Tuning an antibody against a DUF6894 domain

The starting design is an antibody Fv that rests its heavy chain against a helix of the target, a DUF6894 domain-containing protein from Bradyrhizobium, while its light chain meets nearby loop and strand residues. Every structure and outcome here comes from computer prediction, and none has been measured in the lab. Residues are numbered sequentially along each chain.

Target: MPHYYFDVRNGRRQKDALGLDCPDDNGAIAKAKFIATQIAIDTPQLDHRHVAVLNDAGDEIFEAPIRSKPPVS

Starting design: VH: QVQLLQSGAELVRPGSSVKISCKASGYIFIVATEHWVKQRPGQGLEWIGQIDPLFGDVHYNGNFRDKATLTADKSSSTAYMHLSSLTSEDSAVYFCARVGLVSTYRFYWGQGTLVTVSA VL: DIQMTQSPASLSVSVGETVTITCRASENKEYYLIWYQQKQGKSPQLLVYADDDLADGVPSRFSGSGSGTQYSLKINSLQSEDFGSYYCQHQYRRYSTFGAGTKLEIK

Folding the sequences together gives this model.
């Protein structure tokens, strides 16, 4: 399985040293959305953050926003 | 609070098998990987393997590839480890653990499950 | 395979002393290194994770350091509650390895 990194960005870059194996880019993007949701739950007071998905070559393929408030129903 | 609650102690005979459960609560189960660790009495920690519950992807320590089978049930937020062909060498405490996805996450261990293999 | 060499295997010291435990990785790769404390009969407890501060609730007398293949856990002004076993863990991608452990006994 390909390997991906999930960096947190909030004006400074928090690099993901470990990363995760995902089956493809779509799987990595799905994982990033869950990670962003979990971070928003853990730190709800912070804004302007996102999870950047990088492939093993270091290319950024997606950004998942970390929203301090849930989407309006 | 993040919690990993393991099934209770097992007393089993050689040649049998056992399945240990690890129920997660307090976080999105599929966000992280679940790890399993063996500790024999008076011995150190030995990594068994990991499972990603979102993808079902599993990686083993080579020493455990023919001993342990890891599975996960997303609907119950529960990870499982099946140990086969038990011998006295398999008598140990077995831990599950969640390892953080980003550098700031805490690591959370289950309470351990004692498996005793006795003739 | 990555080998982790943890030393010393055991240590007998007095309260108030300073101790240092080391881990050496067999290869110089970017690793995620972690330190745990384990009391007899208990689950391991997180002390330090690589490139970060101490875990929540860990006293400031504990500190982690290191780079490349060599890492250390330092305990200043040892307290009686610090006895137990200490383990390092290297994680690289989908695999993990523990050091053999250090048993810290209070004299």
């Amino acid at each position: 399985m390909p390997h991906y990194y999930f960096d947190v960005r909030n004006g400074r870059r928090q690099k993901d040293a470990l990363g995760l194996d995902c089956p493809d880019d779509n799987g990595a993007i799905a994982k990033a959305k869950f990670i962003a949701t979990q971070i928003a739950i853990d730190t709800p007071q912070l804004d302007h953050r996102h999870v950047a998905v990088l492939n093993d070559a270091g290319d950024e393929i997606f950004e998942a926003p970390i929203r301090s408030k849930p989407p309006v129903s | 609070q993040v919690q990993l609650l393991q099934s209770g102690a097992e007393l089993v005979r050689p040649g049998s098998s056992v399945k240990i459960s690890c129920k997660a609560s307090g976080y999105i189960f599929i966000v992280a990987t679940e790890h399993w660790v063996k500790q024999r009495p008076g011995q150190g920690l030995e990594w068994i393997g990991q499972i990603d519950p979102l993808f079902g992807d599993v990686h083993y320590n080579g020493n455990f590839r023919d001993k342990a089978t890891l599975t996960a049930d997303k609907s119950s937020s529960t990870a499982y480890m099946h140990l086969s062909s038990l011998t006295s060498e398999d008598s140990a405490v077995y831990f599950c653990a969640r390892v953080g996805l980003v550098s700031t996450y805490r690591f959370y261990w289950g309470q351990g499950t004692l498996v005793t293999v006795s003739a | 395979d990555i080998q982790m060499t943890q030393s010393p295997a055991s240590l007998s010291v007095s309260v108030g002393e300073t101790v240092t435990i080391t881990c050496r990785a067999s290869e110089n790769k970017e690793y995620y290194l972690i330190w745990y404390q384990q009391k007899q009969g208990k689950s391991p407890q997180l002390l330090v994770y690589a490139d970060d501060d101490l875990a929540d609730g860990v006293p400031s007398r504990f500190s982690g350091s290191g780079s490349g293949t060599q890492y250390s856990l330092k305990i200043n002004s040892l307290q009686s509650e610090d006895f137990g076993s200490y383990y390092c863990q290297h994680q690289y991608r989908r695999y993990s390895t523990f050091g053999a452990g250090t048993k810290l006994e209070i004299k």

In CDR-H1, heavy I28, I30 and V31 lie along the target's helix around F34 and Q38. In CDR-H2, heavy D52 forms a salt bridge with target K31, flanked by heavy L54 and F55. Heavy L101 in CDR-H3 touches target L20 and I35, while light R93 and R94 pair with target D56 and D21, respectively.

What happens with heavy L101H and Y105P? The leucine packs against target L20 and I35, and the tyrosine has no steady partner. Predicted affinity is about unchanged, so the starting design stays. The histidine keeps I35 and trades L20 for target F6, apparently an even exchange, and the proline makes no steady contact either.

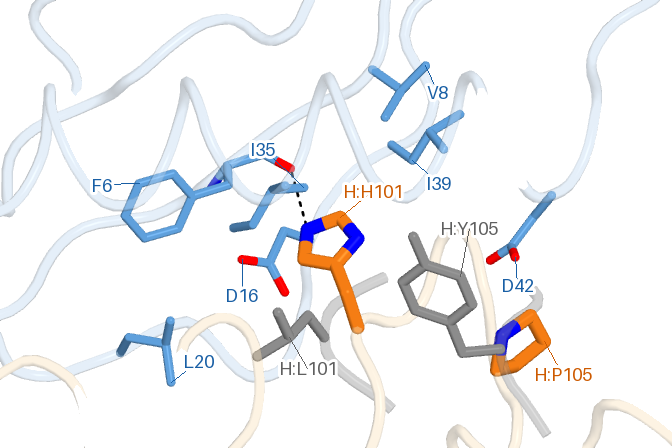
Heavy L101H and Y105P near target F6, L20 and I35, with old side chains gray, new ones orange and target residues blue. The close-ups each come from a single predicted structure, whose polar contacts are dashed; the description keeps to bonds found in a majority of the models.

How about heavy F55T and D57N? The phenylalanine covers target M1, C22, P23, G27 and K31, while the aspartate touches M1 and lies near the like-charged D21. This variant is predicted to bind far worse and has no reliable pose. Losing the broad ring is a plausible cause, since threonine covers much less surface.

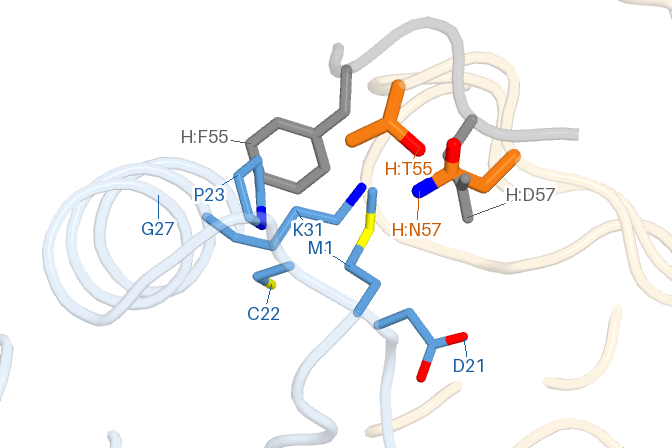
Heavy F55T and D57N with target M1, D21, C22 and P23.

Would heavy T33D and D57E suit this surface? T33 grazes target L20, and D57 sits by target M1 and D21. Predicted affinity is far lower, and the model cannot place the antibody with confidence. A new charge beside a leucine and a longer acid near D21 could both be costly.

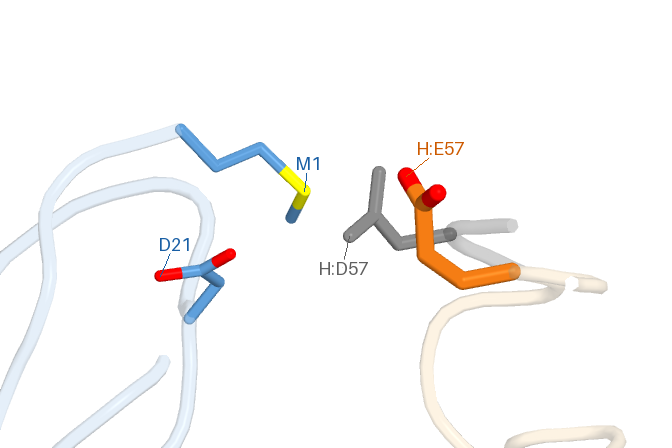
Heavy D57E beside target M1 and D21.

What of heavy I30L, D52I and Y105E? I30 packs on target F34 and hydrogen-bonds through its backbone to target K31, D52 pairs with that lysine, and Y105 has no steady contact. The variant scores far below the start, again without a dependable pose. Isoleucine cannot form the salt bridge, which makes D52I a suspect.

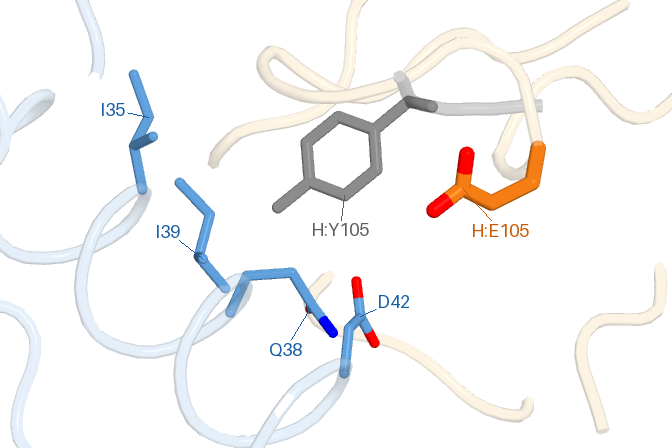
Heavy Y105E near target Q38, I39 and D42, with the variant laid onto the earlier design's pose.

Do heavy Y27F, T33I, S103A and T104D make a difference? The first three positions only brush target Q38, L20 and Q14, respectively, and T104 has no steady partner. The set is predicted to bind worse. Heavy I33 now packs on L20 and little else changes, so the contacts leave the decline unexplained.

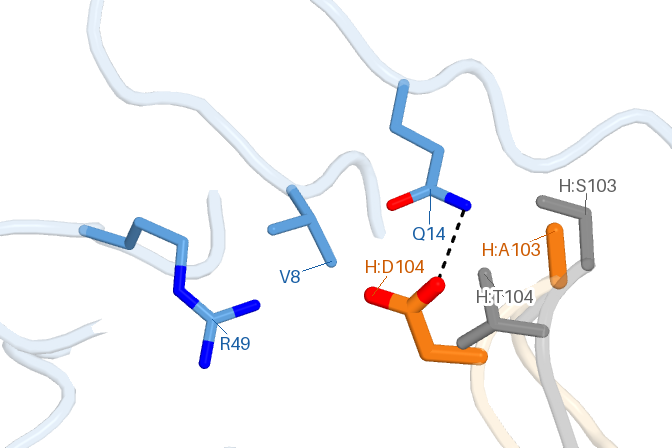
Heavy S103A and T104D with target V8, Q14 and R49.

What follows from heavy I28L, D52E and L54F? I28 packs on target T37 and Q38, D52 pairs with target K31, and L54 lies on K31 and F34. Predicted affinity is lower. The glutamate keeps the salt bridge and reaches target L20, and the phenylalanine adds target A30, but heavy L28 loses T37. That loss, or crowding by the larger side chains, may outweigh the additions.

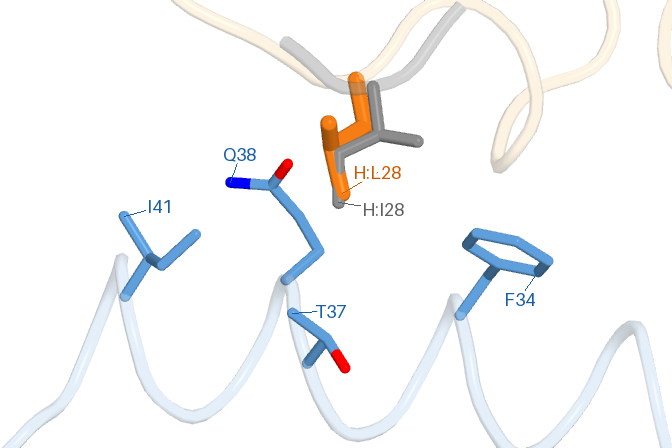
Heavy I28L against target F34, T37 and Q38.

And heavy I30L, T33I and D57N together? I30 meets target K31 and F34, T33 grazes L20, and D57 touches M1 near D21. This combination is predicted to stabilize the complex and becomes the best design so far. Heavy L30 keeps the old contacts, I33 packs on L20, and N57 holds M1 without a charge facing D21. Added hydrophobic contact and less repulsion are likely reasons. Each mutation appeared earlier in a losing variant, which shows how little a group's outcome says about any one member.

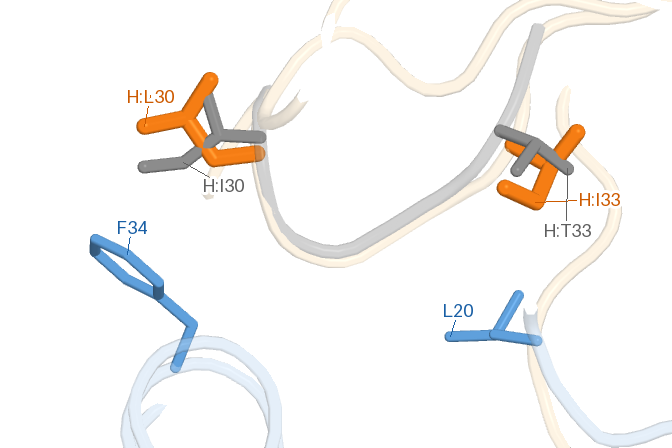
Heavy I30L and T33I with target L20 and F34.

How do heavy V31A and light Y31N fare? The valine touches target F34, I35 and Q38, while the tyrosine has no steady contact. Predicted affinity is higher, and both mutations are carried forward. The alanine keeps only F34, but heavy A32 gains a backbone hydrogen bond to target K31 and heavy I28 reaches target I41. A smaller side chain may let the loop settle against the helix, though the light mutation could also contribute.

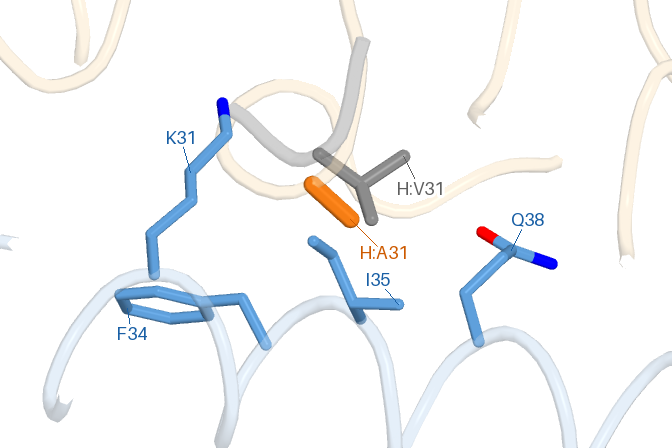
Heavy V31A with target K31, F34, I35 and Q38.

What do heavy D52H and V102K bring? D52 is the partner of target K31, and V102 skims target K15, D16 and A17. The variant scores far below the best design so far, with no trustworthy pose. Histidine offers K31 no negative charge, and the new lysine may be unwelcome near K15.

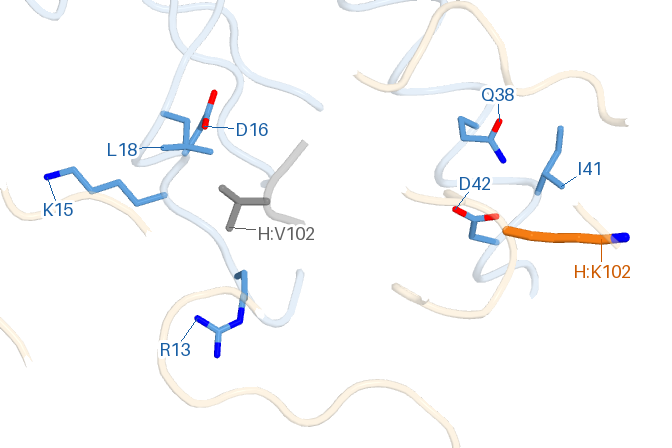
Heavy V102K near target K15, D16 and L18, with the variant laid onto the earlier design's pose.

What about heavy L30G and I33A? The leucine packs on target F34 and the isoleucine on target L20. The pair is predicted to destabilize the complex severely. Both contacts vanish, along with the hydrogen bond from heavy A32. Hydrophobic bulk here probably both covers the target and holds the loop in shape.

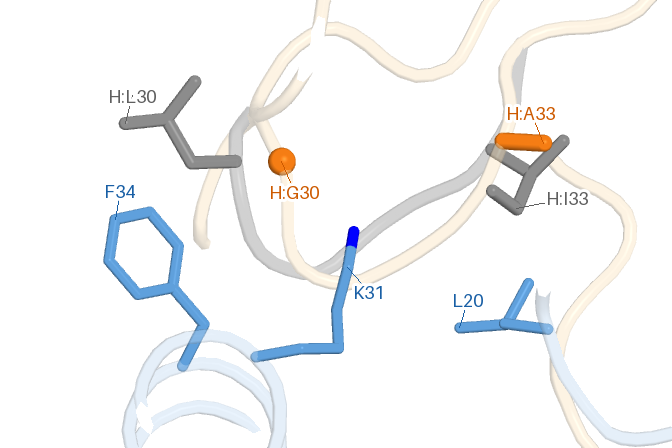
Heavy L30G and I33A with target L20, K31 and F34.

Where do heavy I28L, heavy L54K and light R93K lead? I28 spans target F34, T37, Q38 and I41, L54 rests on K31 and F34, and R93 touches H3 and pairs with D56. They are predicted to bind worse than the best design so far. Heavy L28 misses I41, light K93 lacks the salt bridge, and heavy K54 puts a positive group against target K31. Any of these could be responsible.

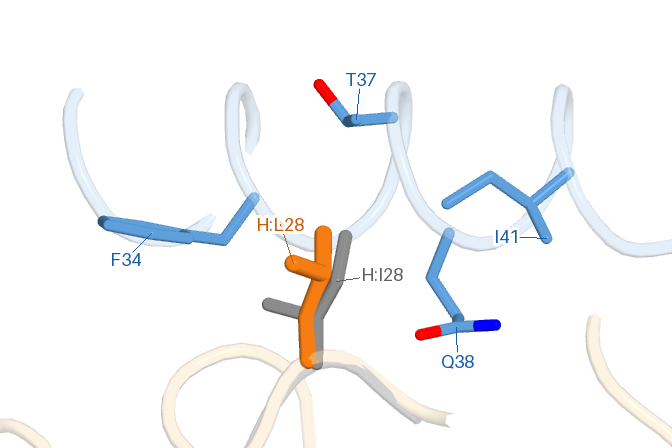
Heavy I28L along target F34, T37, Q38 and I41.

How does the interface respond to heavy Y27P and L54I? Y27 brushes target Q38, and L54 packs on target K31 and F34. Predicted affinity is much lower. The isoleucine keeps those partners and the proline reaches target I41, but heavy I28 loses T37 and I41, and heavy A32 loses its hydrogen bond. Proline's rigid backbone may have displaced CDR-H1.

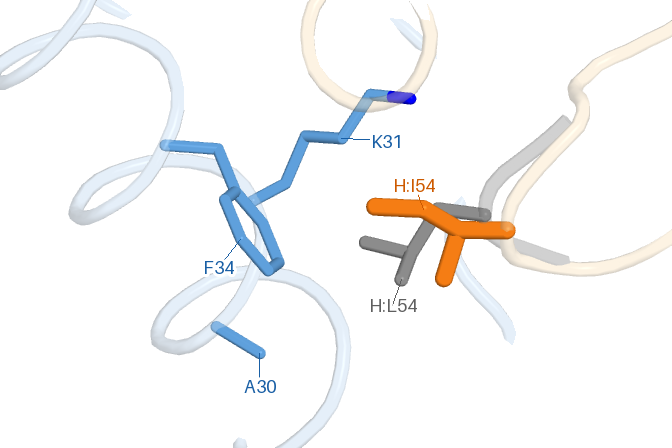
Heavy L54I beside target A30, K31 and F34.

What comes of heavy N57L and L101Y with light Y32L and R94D? In that order, the old residues touch target M1, the L20 and I35 pair, L18, and D21, the last through a salt bridge. The variant scores above the best design so far and replaces it. Heavy Y101 adds packing on target F6, D16 and G19, with hydrogen bonds to D16 and the G19 backbone. Heavy L57 adds D21, and light L32 adds A17. Light D94 hydrogen-bonds to target H3 and the D21 backbone. These gains apparently outweigh the lost salt bridge and the like charge near D21, though no one mutation can take the credit.

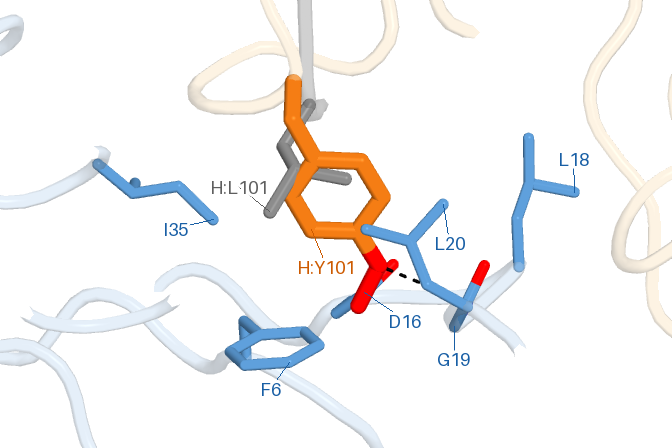
Heavy L101Y among target F6, D16, G19, L20 and I35.

What if CDR-H1 takes heavy L30D, A31D and A32Q? L30 and A31 pack on target F34, and the backbones of L30 and A32 bond to target K31. Predicted affinity is lower. The aspartates still touch F34, but both hydrogen bonds are gone. Charged side chains probably suit this aromatic surface poorly and unsettle the loop.

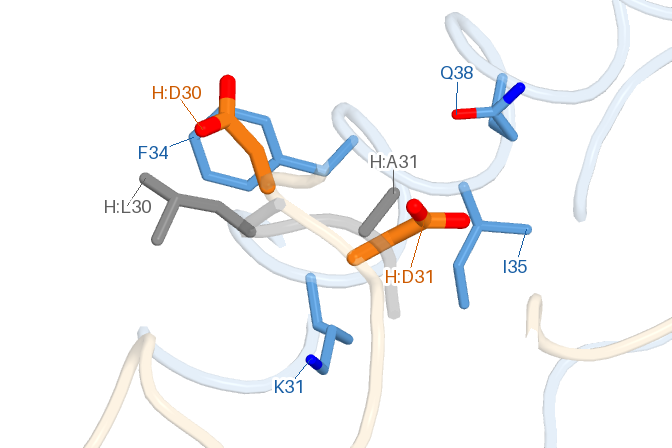
Heavy A31D and L30D with target K31, F34 and Q38.

Do heavy L57N, heavy Y101H and light D94L shift the balance? L57 touches target M1 and D21, Y101 bonds to D16 and G19, and D94 bonds to H3 and D21. The variant scores level with the best design so far, which is kept. Heavy N57 retains only M1. The histidine bonds to the target F6 backbone and packs on F6, I35 and I39, while light L94 packs on H3, L20 and D21 without repulsion. Gains and losses seem to cancel.

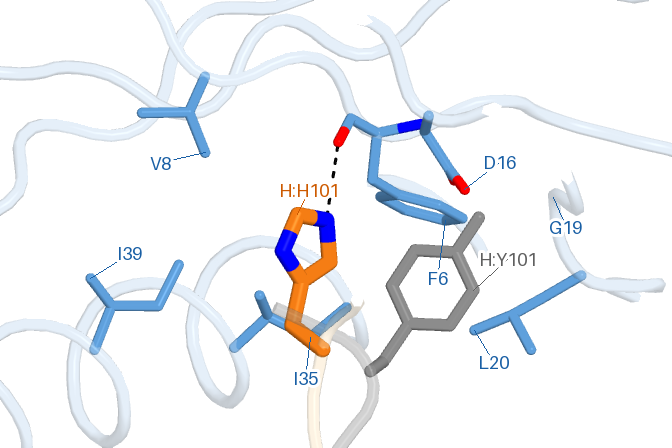
Heavy Y101H with target F6, D16, I35 and I39.

What is the effect of heavy Y101P, heavy S103G and light L32K? Y101 reaches from target D16 to I35, S103 grazes Q14, and L32 packs on A17 and L18. The variant is predicted to bind about as well and is not adopted. The lysine keeps the leucine's partners, and heavy V102 picks up target D16, but the proline touches only I35. The tyrosine's network therefore seems replaceable, for reasons the contacts do not make clear.

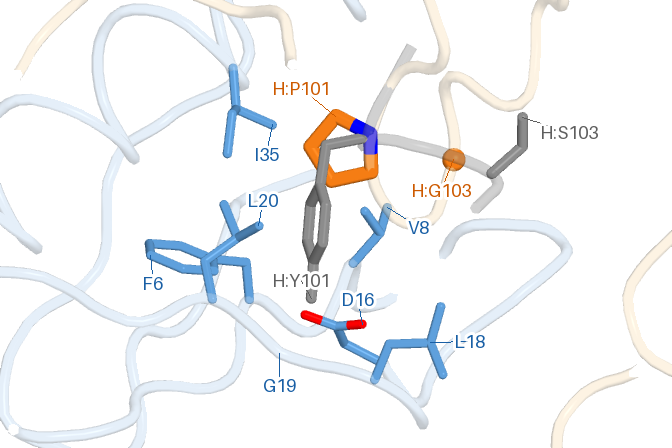
Heavy Y101P and S103G near target F6, V8, D16 and I35.

How do heavy A31I and Y101D compare? A31 touches target F34, while Y101 lies against F6, L20 and I35 and bonds to D16 and G19. Predicted affinity is far lower. The aspartate loses that packing and sits near target D42, where repulsion is likely. The isoleucine reaches I35 and Q38 as the original valine did, and heavy A32 loses its hydrogen bond, again suggesting that bulk here holds the loop away.

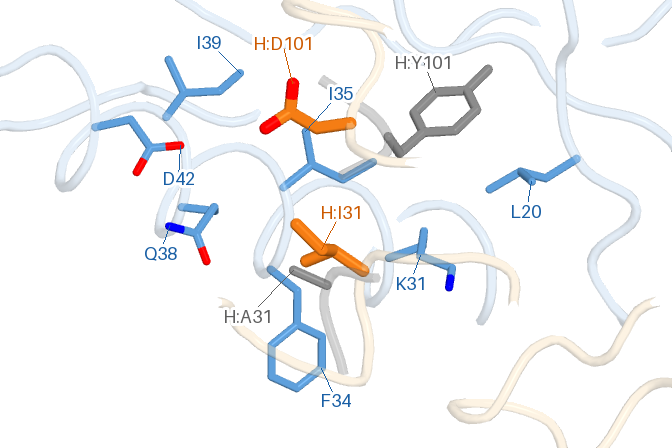
Heavy Y101D and A31I with target F34, I35, Q38 and D42.

What results from heavy D52L, F55Y and S103L? D52 pairs with target K31, F55 covers C22, P23 and G27, and S103 grazes Q14. These mutations are predicted to destabilize the complex greatly. The tyrosine keeps the ring's contacts and heavy L103 packs on target V8 and Q14, but heavy L52 leaves K31 for L20. The missing salt bridge is the likeliest cause, since every variant that removes this acid scores far below the design it came from.

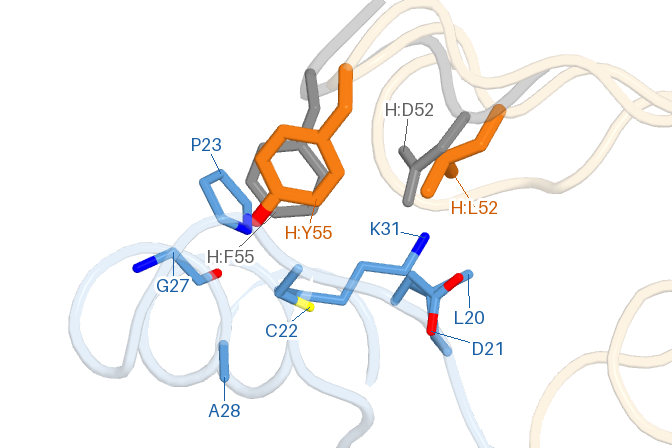
Heavy F55Y and D52L with target L20, C22, P23 and K31.

The best design overall carries heavy I30L, V31A, T33I, D57L and L101Y with light Y31N, Y32L and R94D. It is predicted to bind far better than the start, with a confidently modelled interface.

Final design: VH: QVQLLQSGAELVRPGSSVKISCKASGYIFLAAIEHWVKQRPGQGLEWIGQIDPLFGLVHYNGNFRDKATLTADKSSSTAYMHLSSLTSEDSAVYFCARVGYVSTYRFYWGQGTLVTVSA VL: DIQMTQSPASLSVSVGETVTITCRASENKENLLIWYQQKQGKSPQLLVYADDDLADGVPSRFSGSGSGTQYSLKINSLQSEDFGSYYCQHQYRDYSTFGAGTKLEIK

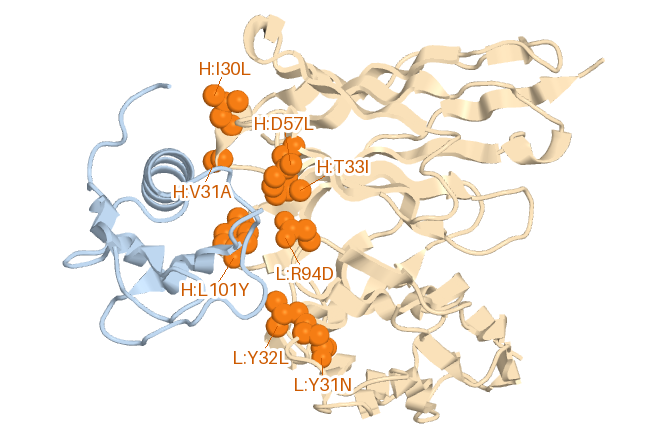
The whole final complex, with the target pale blue, the binder pale orange and side chains that differ from the start as orange spheres.

Although mutations always came in groups, the predictions favor a recognizable pattern. Target K31 wants an acid at heavy 52, preferably aspartate, and backbone hydrogen bonds from heavy 30 and 32. The helix face from F34 to I41 suits isoleucine at heavy 28, leucine at heavy 30 and 54, and a small alanine at heavy 31. Target L20 takes a hydrophobic side chain at heavy 33, and the C22 to G27 patch takes phenylalanine at heavy 55. Near target D21, a neutral heavy 57 is favored, and arginine at light 93 preserves the salt bridge to target D56. Heavy 101 and light 94 are more permissive.

The predictions argue against removing the acid at heavy 52, shrinking heavy 30 and 33 together, and putting proline at heavy 27. They also disfavor acids against target F34, or at heavy 101 near target D42.